# Substitutions in a minibinder against FlgN

The target is the flagellar biosynthesis protein FlgN from Geoalkalibacter.

Target sequence: MTIADLPQAVEVSTRHYAEMLDALAEFDAVAAGAVAQGIVAFAEELHRRRAQVEVFDRVIAGLLPEATSDPLLVAALERRQSLMQQVQDNNRLLSEKIRGMMSVISSELTQARGGRAAMSGYRGAATGRGSIVSGNF

Starting minibinder: MEKEKKILIVFLKFLKVFNKLFKKNFSKSFNDDDDDDDEEWFFGSKEESERMKKYLKIFKELG

In silico complex, binder last:
Amino acid sequence: MTIADLPQAVEVSTRHYAEMLDALAEFDAVAAGAVAQGIVAFAEELHRRRAQVEVFDRVIAGLLPEATSDPLLVAALERRQSLMQQVQDNNRLLSEKIRGMMSVISSELTQARGGRAAMSGYRGAATGRGSIVSGNF
Amino acid sequence: MEKEKKILIVFLKFLKVFNKLFKKNFSKSFNDDDDDDDEEWFFGSKEESERMKKYLKIFKELG
């Protein structure tokens, strides 16, 4: 493995990080609350890309000290670093959304168990069932 | 609702493992002074890859 192979490794790694970022940005946490299959597909994509990028990242790390004299390569490495940061930031934001969703679900679950009799009086007596469906958006 | 909460818990754990792998690929130039947890960073690829596969299997079972 030589410095001549480094630009290709950086480009491939950058492409994988860009795709991970797109997946994170497109993932709709609201849809995730209703659809386990969407979560599975998303997690499988992230896992696949992480495994693929690891090989190239090891090459990059091993050659990085030798790369600092080429301005074009330095710029490519900086772009890769920025995408890596954005992936981490979006992962953190998604994790925060998931925690918020779990808090709401926990509150609704407690309310449904303890308040089903009260909820029936509150909703079952007054509602057409269509109102409950439309309230989920 | 309880099934949905279980799925989200496992997914959150998956995201934590996924993000740890990126921190290893970042330079840890920050002085965090943690004395106990540095070993997880050295074991990163194999052990964390197995955890991610385990979580994916759980997702498929719950979905």

Every structure and binding outcome here comes from computation rather than experiment.

## Trial 1: K5L/F11L

On the binder's first helix, K5 hydrogen-bonds to target S106, and F11 sits among target F27, I39, F42, L94 and I98. The takeaway for K5L/F11L is that predicted binding improves, so this variant becomes the reference, the design that further substitutions build on.

L5 lies against target M102 and I105, while L11 keeps target F27, I39 and I98. Binder L8 gains target V35 and binder L15 gains target F42, although binder F59 loses target V40. Leucine plausibly suits both nonpolar patches, but neither substitution can be credited alone.

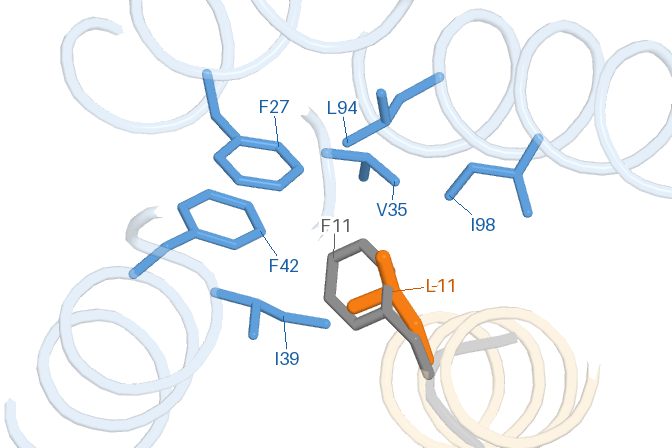
F11L among target F27, I39, F42 and I98, with the old side chain gray, the new one orange and target residues blue. Only one of the repeated predictions is pictured each time, with dashes for its possible hydrogen bonds; the text goes by what most predictions agree on, which may be fewer bonds.

## Trial 2: L15I/F59H

Binder L15 touches target F42, N91 and L94, with a backbone hydrogen bond to N91. F59, on the second helix, covers target I39 and A43. The computed verdict on L15I/F59H is weaker binding, and the reference stays.

The variant cannot be placed reliably, so there are no new contacts to read. Isoleucine's branching near the backbone may fit poorly, or histidine may be too polar for its patch.

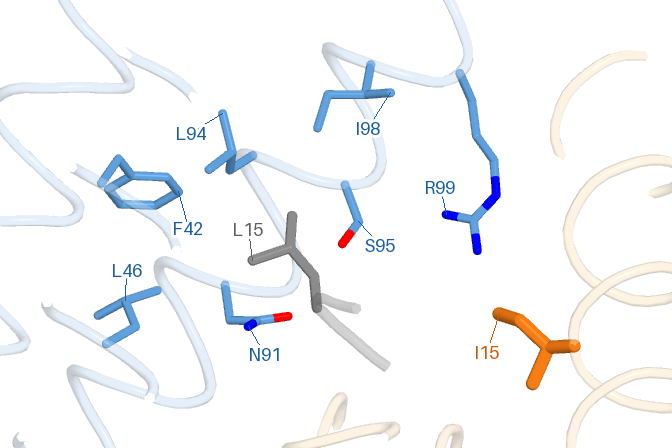
L15I laid onto the earlier design's pose, near target F42, N91 and L94.

## Trial 3: E2D/L5I/L56A

Binder E2 rests against target L109, L5 against target M102 and I105, and second-helix L56 against target A43, E44 and H47. Relative to the reference, E2D/L5I/L56A is predicted to be severely detrimental to binding and is dropped.

No trustworthy pose emerges. Alanine would remove much of the surface that L56 offers, but the shorter acid and the differently branched isoleucine could also contribute.

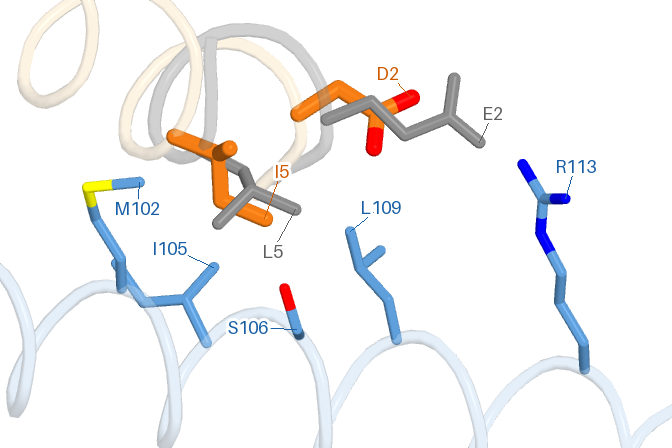
L5I and E2D with target M102, I105, L109 and R113.

## Trial 4: M1F/E4V/L8M

The binder's N-terminal M1 meets target I105, E108 and L109, and E4 grazes target I105. Further along the first helix, L8 nestles among target V35, I98, M101 and M102. If you make M1F/E4V/L8M, expected binding goes down, so the reference is kept.

The modelled arrangement is too uncertain to explain the loss. Replacing a well-surrounded leucine with flexible methionine is one possible cost.

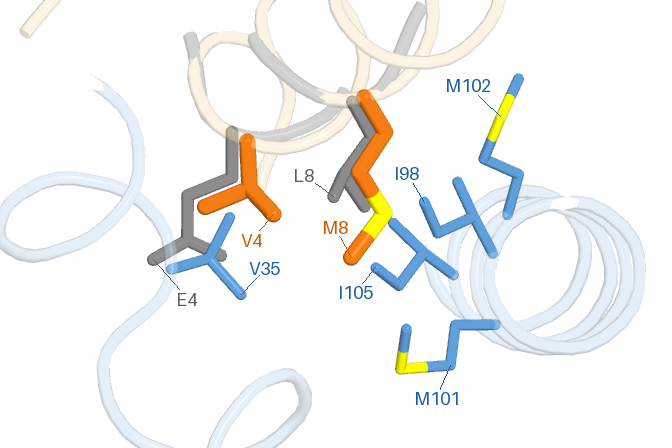
L8M and E4V with target V35, I98, M101, M102 and I105.

## Trial 5: L21Y/K53D

Binder L21, on the first helix, lies along target R50 and makes a backbone hydrogen bond with it. K53, on the second, leans on target H47. Benchmarked against the reference, L21Y/K53D ranks about equally for predicted binding and is not adopted.

Y21 spans target R50, V53 and E54 and hydrogen-bonds to D57, while binder D53 hydrogen-bonds to target H47. The new bonds may only repay the cost of displacing water, or the substitutions may offset each other.

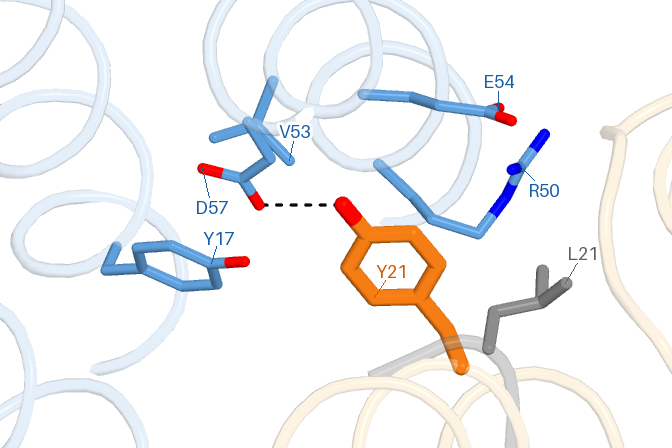
L21Y with target R50, V53, E54 and D57.

## Trial 6: M1F/F26E

Binder M1 contacts target I105, E108 and L109, and F26, late in the first helix, covers target Q81, M84 and Q88. Following M1F/F26E, the modelled complex shows impaired binding, and the pair is discarded.

F1 retains target E108 and L109, but E26 finds no lasting partner, and binder L8 loses target V35. Giving up the aromatic cover over target M84 is a plausible cause, though M1F may share the blame.

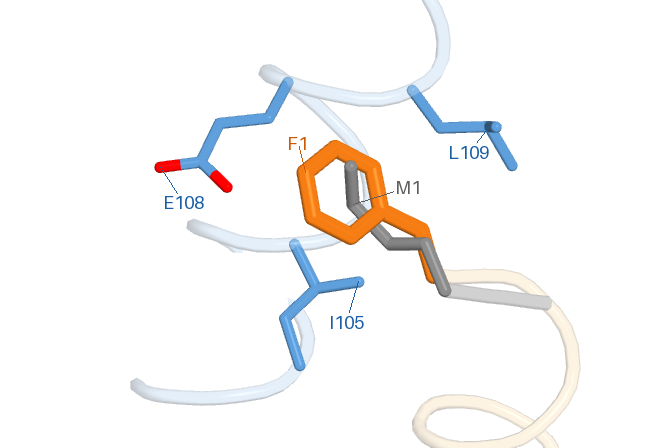
M1F with target I105, E108 and L109.

## Trial 7: M1S/L21Y/K46W

Binder M1 again starts against target I105, E108 and L109, and L21 against target R50. K46, on the second helix, has no consistent target contact. For M1S/L21Y/K46W, the takeaway is better predicted binding, and this becomes the reference.

S1 only brushes target I105 and L109, Y21 repeats its contacts from trial 5, and W46 remains unengaged. Elsewhere, binder W41 meets target R58, binder E48 forms a salt bridge with target R50, and binder S49 gains a backbone hydrogen bond to target H47. The second helix may be seated better, though which substitution does this is unresolved.

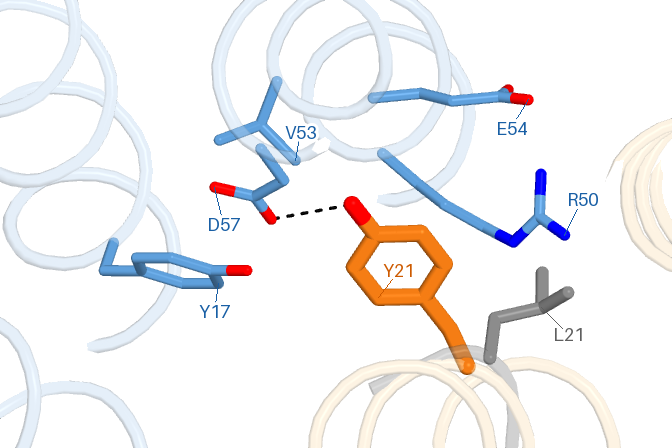
L21Y beside target Y17, R50, V53, E54 and D57.

## Trial 8: N25A/F59M

In the reference, first-helix N25 has no stable partner, while second-helix F59 rests on target I39 and A43. The verdict on N25A/F59M is improved computed binding, and both substitutions are carried forward.

A25 skims target Y17, D57 and M84, and M59 lightly touches target I39, V40 and A43. The firmer gains lie elsewhere: binder I7 reaches target A36 and I39, and binder F14 reaches target H47. Alanine's preference for helices or methionine's flexibility may help the binder settle.

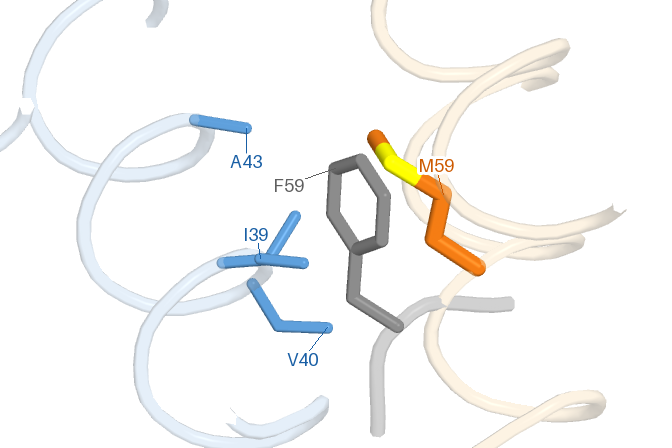
F59M with target I39, V40 and A43.

## Trial 9: L5Q/L12K/F18Q

Along the binder's first helix, L5 touches target M102 and L109, and L12 fits among target S95, I98, R99 and M102. F18 sits between target M20, L46, R50 and V87. L5Q/L12K/F18Q is expected to be highly detrimental to binding compared with the reference, which stands.

The variant has no dependable bound arrangement. Burying polar groups along this largely hydrophobic face is probably costly, and K12 could also be repelled by target R99.

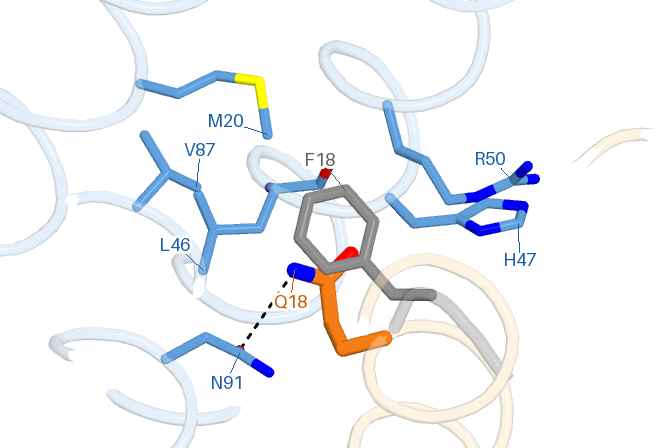
F18Q with target M20, L46, R50 and V87.

## Trial 10: F22L

Binder F22, on the first helix, contacts target Y17, M20, V87 and Q88. Make F22L, and predicted binding goes up, giving a new reference.

L22 keeps only target V87 and Q88. Binder F18 gains target N91 as binder N19 loses it, and binder S29 settles against target M84. This gain belongs to F22L alone. The smaller side chain may let neighboring parts of the helix fit better while keeping the site nonpolar.

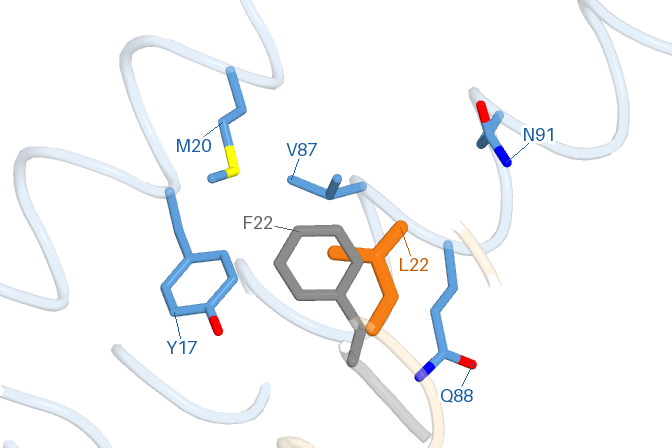
F22L with target Y17, M20, V87 and Q88.

## Trial 11: K23N/M52Q

Binder K23, on the first helix, just reaches target Q88, and M52, on the second, lies across target H47 and R50. Set against the reference, K23N/M52Q ranks lower for computed binding and is left behind.

Binder N23 and N19 both hydrogen-bond to target Q88, and binder S29 trades target M84 for a hydrogen bond to R80. However, Q52 scarcely meets target H47 and R50, binder S49 loses its backbone bond to H47, and binder E2 leaves target L109. The added polar bonds apparently fail to repay the lost packing.

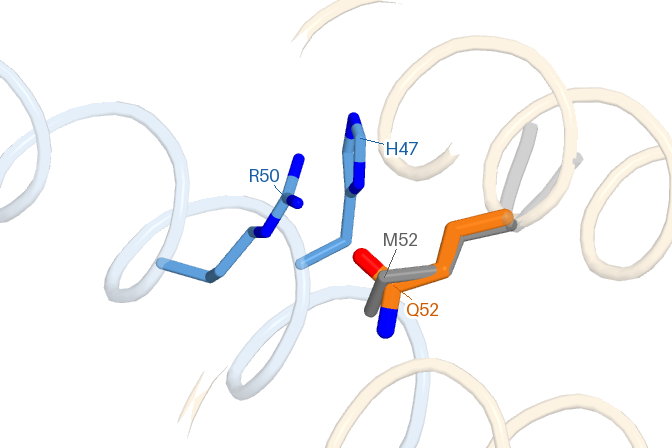
M52Q with target H47 and R50.

## Trial 12: S1L/F14W

Binder S1 brushes target I105 and L109, while F14, midway along the first helix, sits against target A43, L46 and H47. After S1L/F14W, the complex shows weaker predicted binding, so the reference is unchanged.

L1 engages target I105 and L109, and W14 keeps target L46 and H47, adding a hydrogen bond to the histidine. Binder K3, E4 and I7 gain contacts around target A36 and V40, but binder L11 loses target I39 and binder F18 loses target L46 and N91. The larger ring may shift the helix at the expense of central packing.

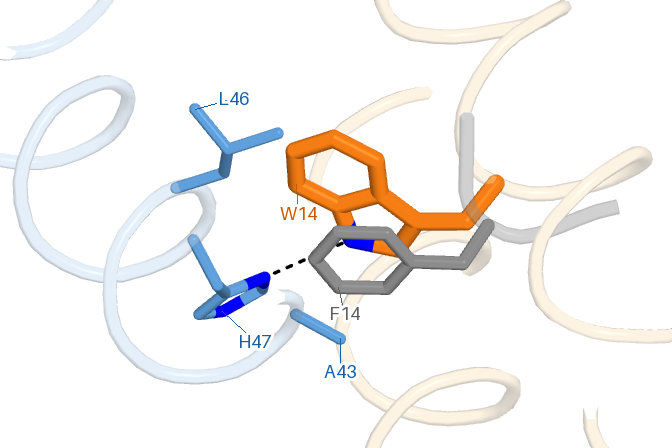
F14W with target A43, L46 and H47.

## Trial 13: S49K

Binder S49, on the second helix, hydrogen-bonds to target H47, partly through the backbone. The takeaway for S49K is that modelled binding holds about steady, and it is not retained.

K49 stretches along target R50 and A51 to form a salt bridge with E54, and binder L15 gains target F42. The bridge is plausibly offset by the lost histidine bonds and by the lysine's closeness to positively charged target R50.

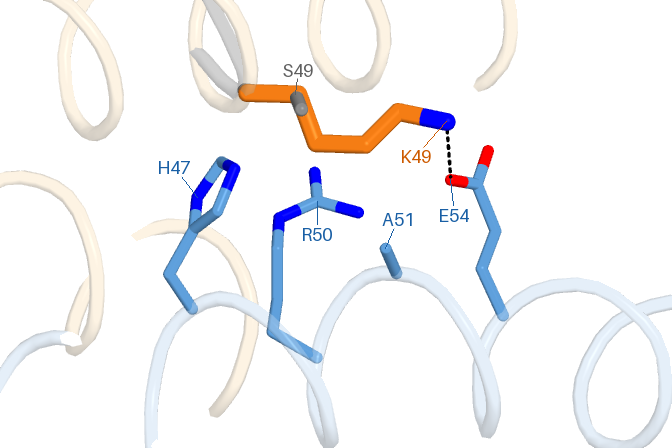
S49K with target H47, R50, A51 and E54.

## Trial 14: F18L

Binder F18 reaches from the first helix to target M20, L46, R50, V87 and N91. The predicted verdict on F18L is much worse binding, so phenylalanine stays.

L18 holds target L46, R50 and N91 but no longer reaches M20 or V87. Binder F14, S29 and F30 also lose contacts, despite gains by binder L15, V17 and L22. Since leucine is still hydrophobic, the site probably needs the ring's size and shape, which also fits the loss with the variant containing F18Q.

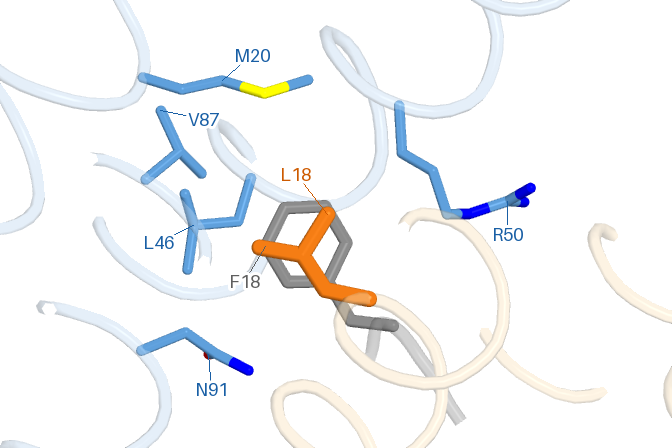
F18L with target M20, L46, R50, V87 and N91.

## Trial 15: S1M/K23N

Binder S1 makes glancing contact with target I105 and L109, as K23 does with target Q88. Relative to the reference, S1M/K23N is predicted to be detrimental to binding and is set aside.

M1 recovers target I105, E108 and L109, and binder N23 and N19 again bond to target Q88. Binder S29 and F30 lose target M84 and Q81, respectively, and binder E48 loses its bridge to target R50. Both K23N variants lose the S29 packing and fare worse, which makes that substitution a suspect without isolating it.

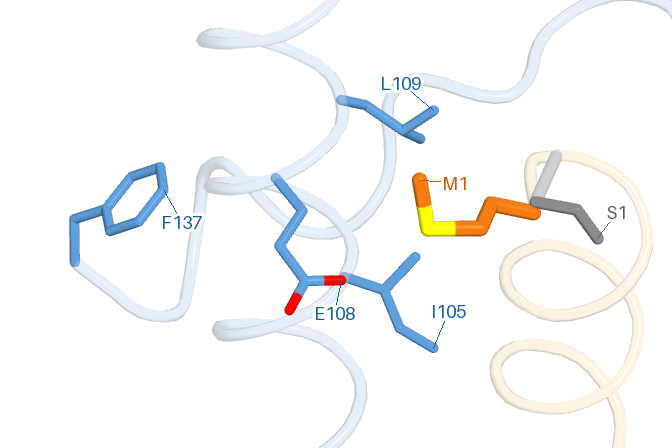
S1M with target I105, E108 and L109.

## Trial 16: L12F

Binder L12, on the first helix, lies among target S95, I98, R99 and M102. If you make L12F, expected binding stays roughly where it is, and the reference keeps leucine.

F12 touches the same target residues. The site seems to accommodate a larger hydrophobic side chain without rewarding it.

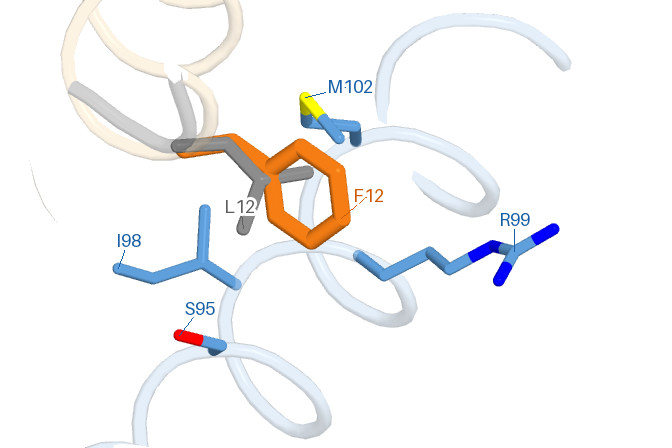
L12F with target S95, I98, R99 and M102.

## The design carrying M1S/K5L/F11L/L21Y/F22L/N25A/K46W/F59M

The best design overall comes from trial 10. Its predicted binding is far better than that of the start, and its interface is modelled with confidence.

Final sequence: SEKELKILIVLLKFLKVFNKYLKKAFSKSFNDDDDDDDEEWFFGSWEESERMKKYLKIMKELG

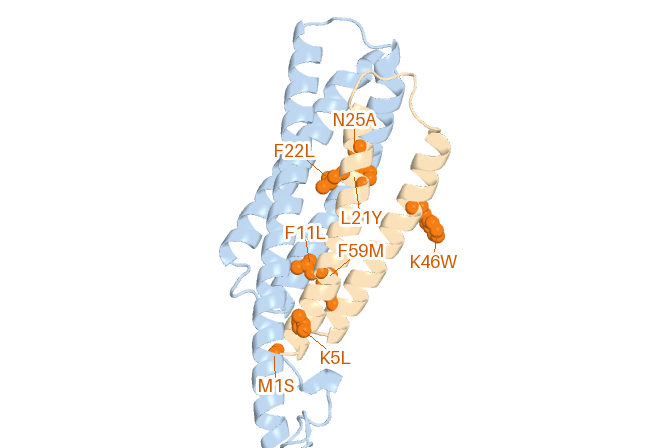
The whole final complex, with the target pale blue, the binder pale orange and side chains that differ from the start as orange spheres.

## What FlgN wants from a binder

The predictions favor a hydrophobic stripe along the binder's first helix. L5, L8 and L12 gather around target M102, L11 faces target F27 and I39, and F14 and L15 cover target L46 and L94, respectively. Size matters site by site: phenylalanine is strongly preferred to leucine at binder position 18, leucine is preferred at 22, and either serves at 12.

Around that stripe, the favored design puts binder F26 over target M84 and binder Y21 within hydrogen-bonding reach of target D57. On the second helix, M52 and L56 supply nonpolar packing around target H47, while binder E48 and K60 pair with target R50 and E44.

The predictions disfavor variants that put polar residues in the stripe or at binder positions 26 and 52, trim L56, or enlarge F14, although those lessons rest on combined substitutions. An extra hydrogen bond or salt bridge brings no assured gain in predicted binding, especially when existing contacts are lost to make it.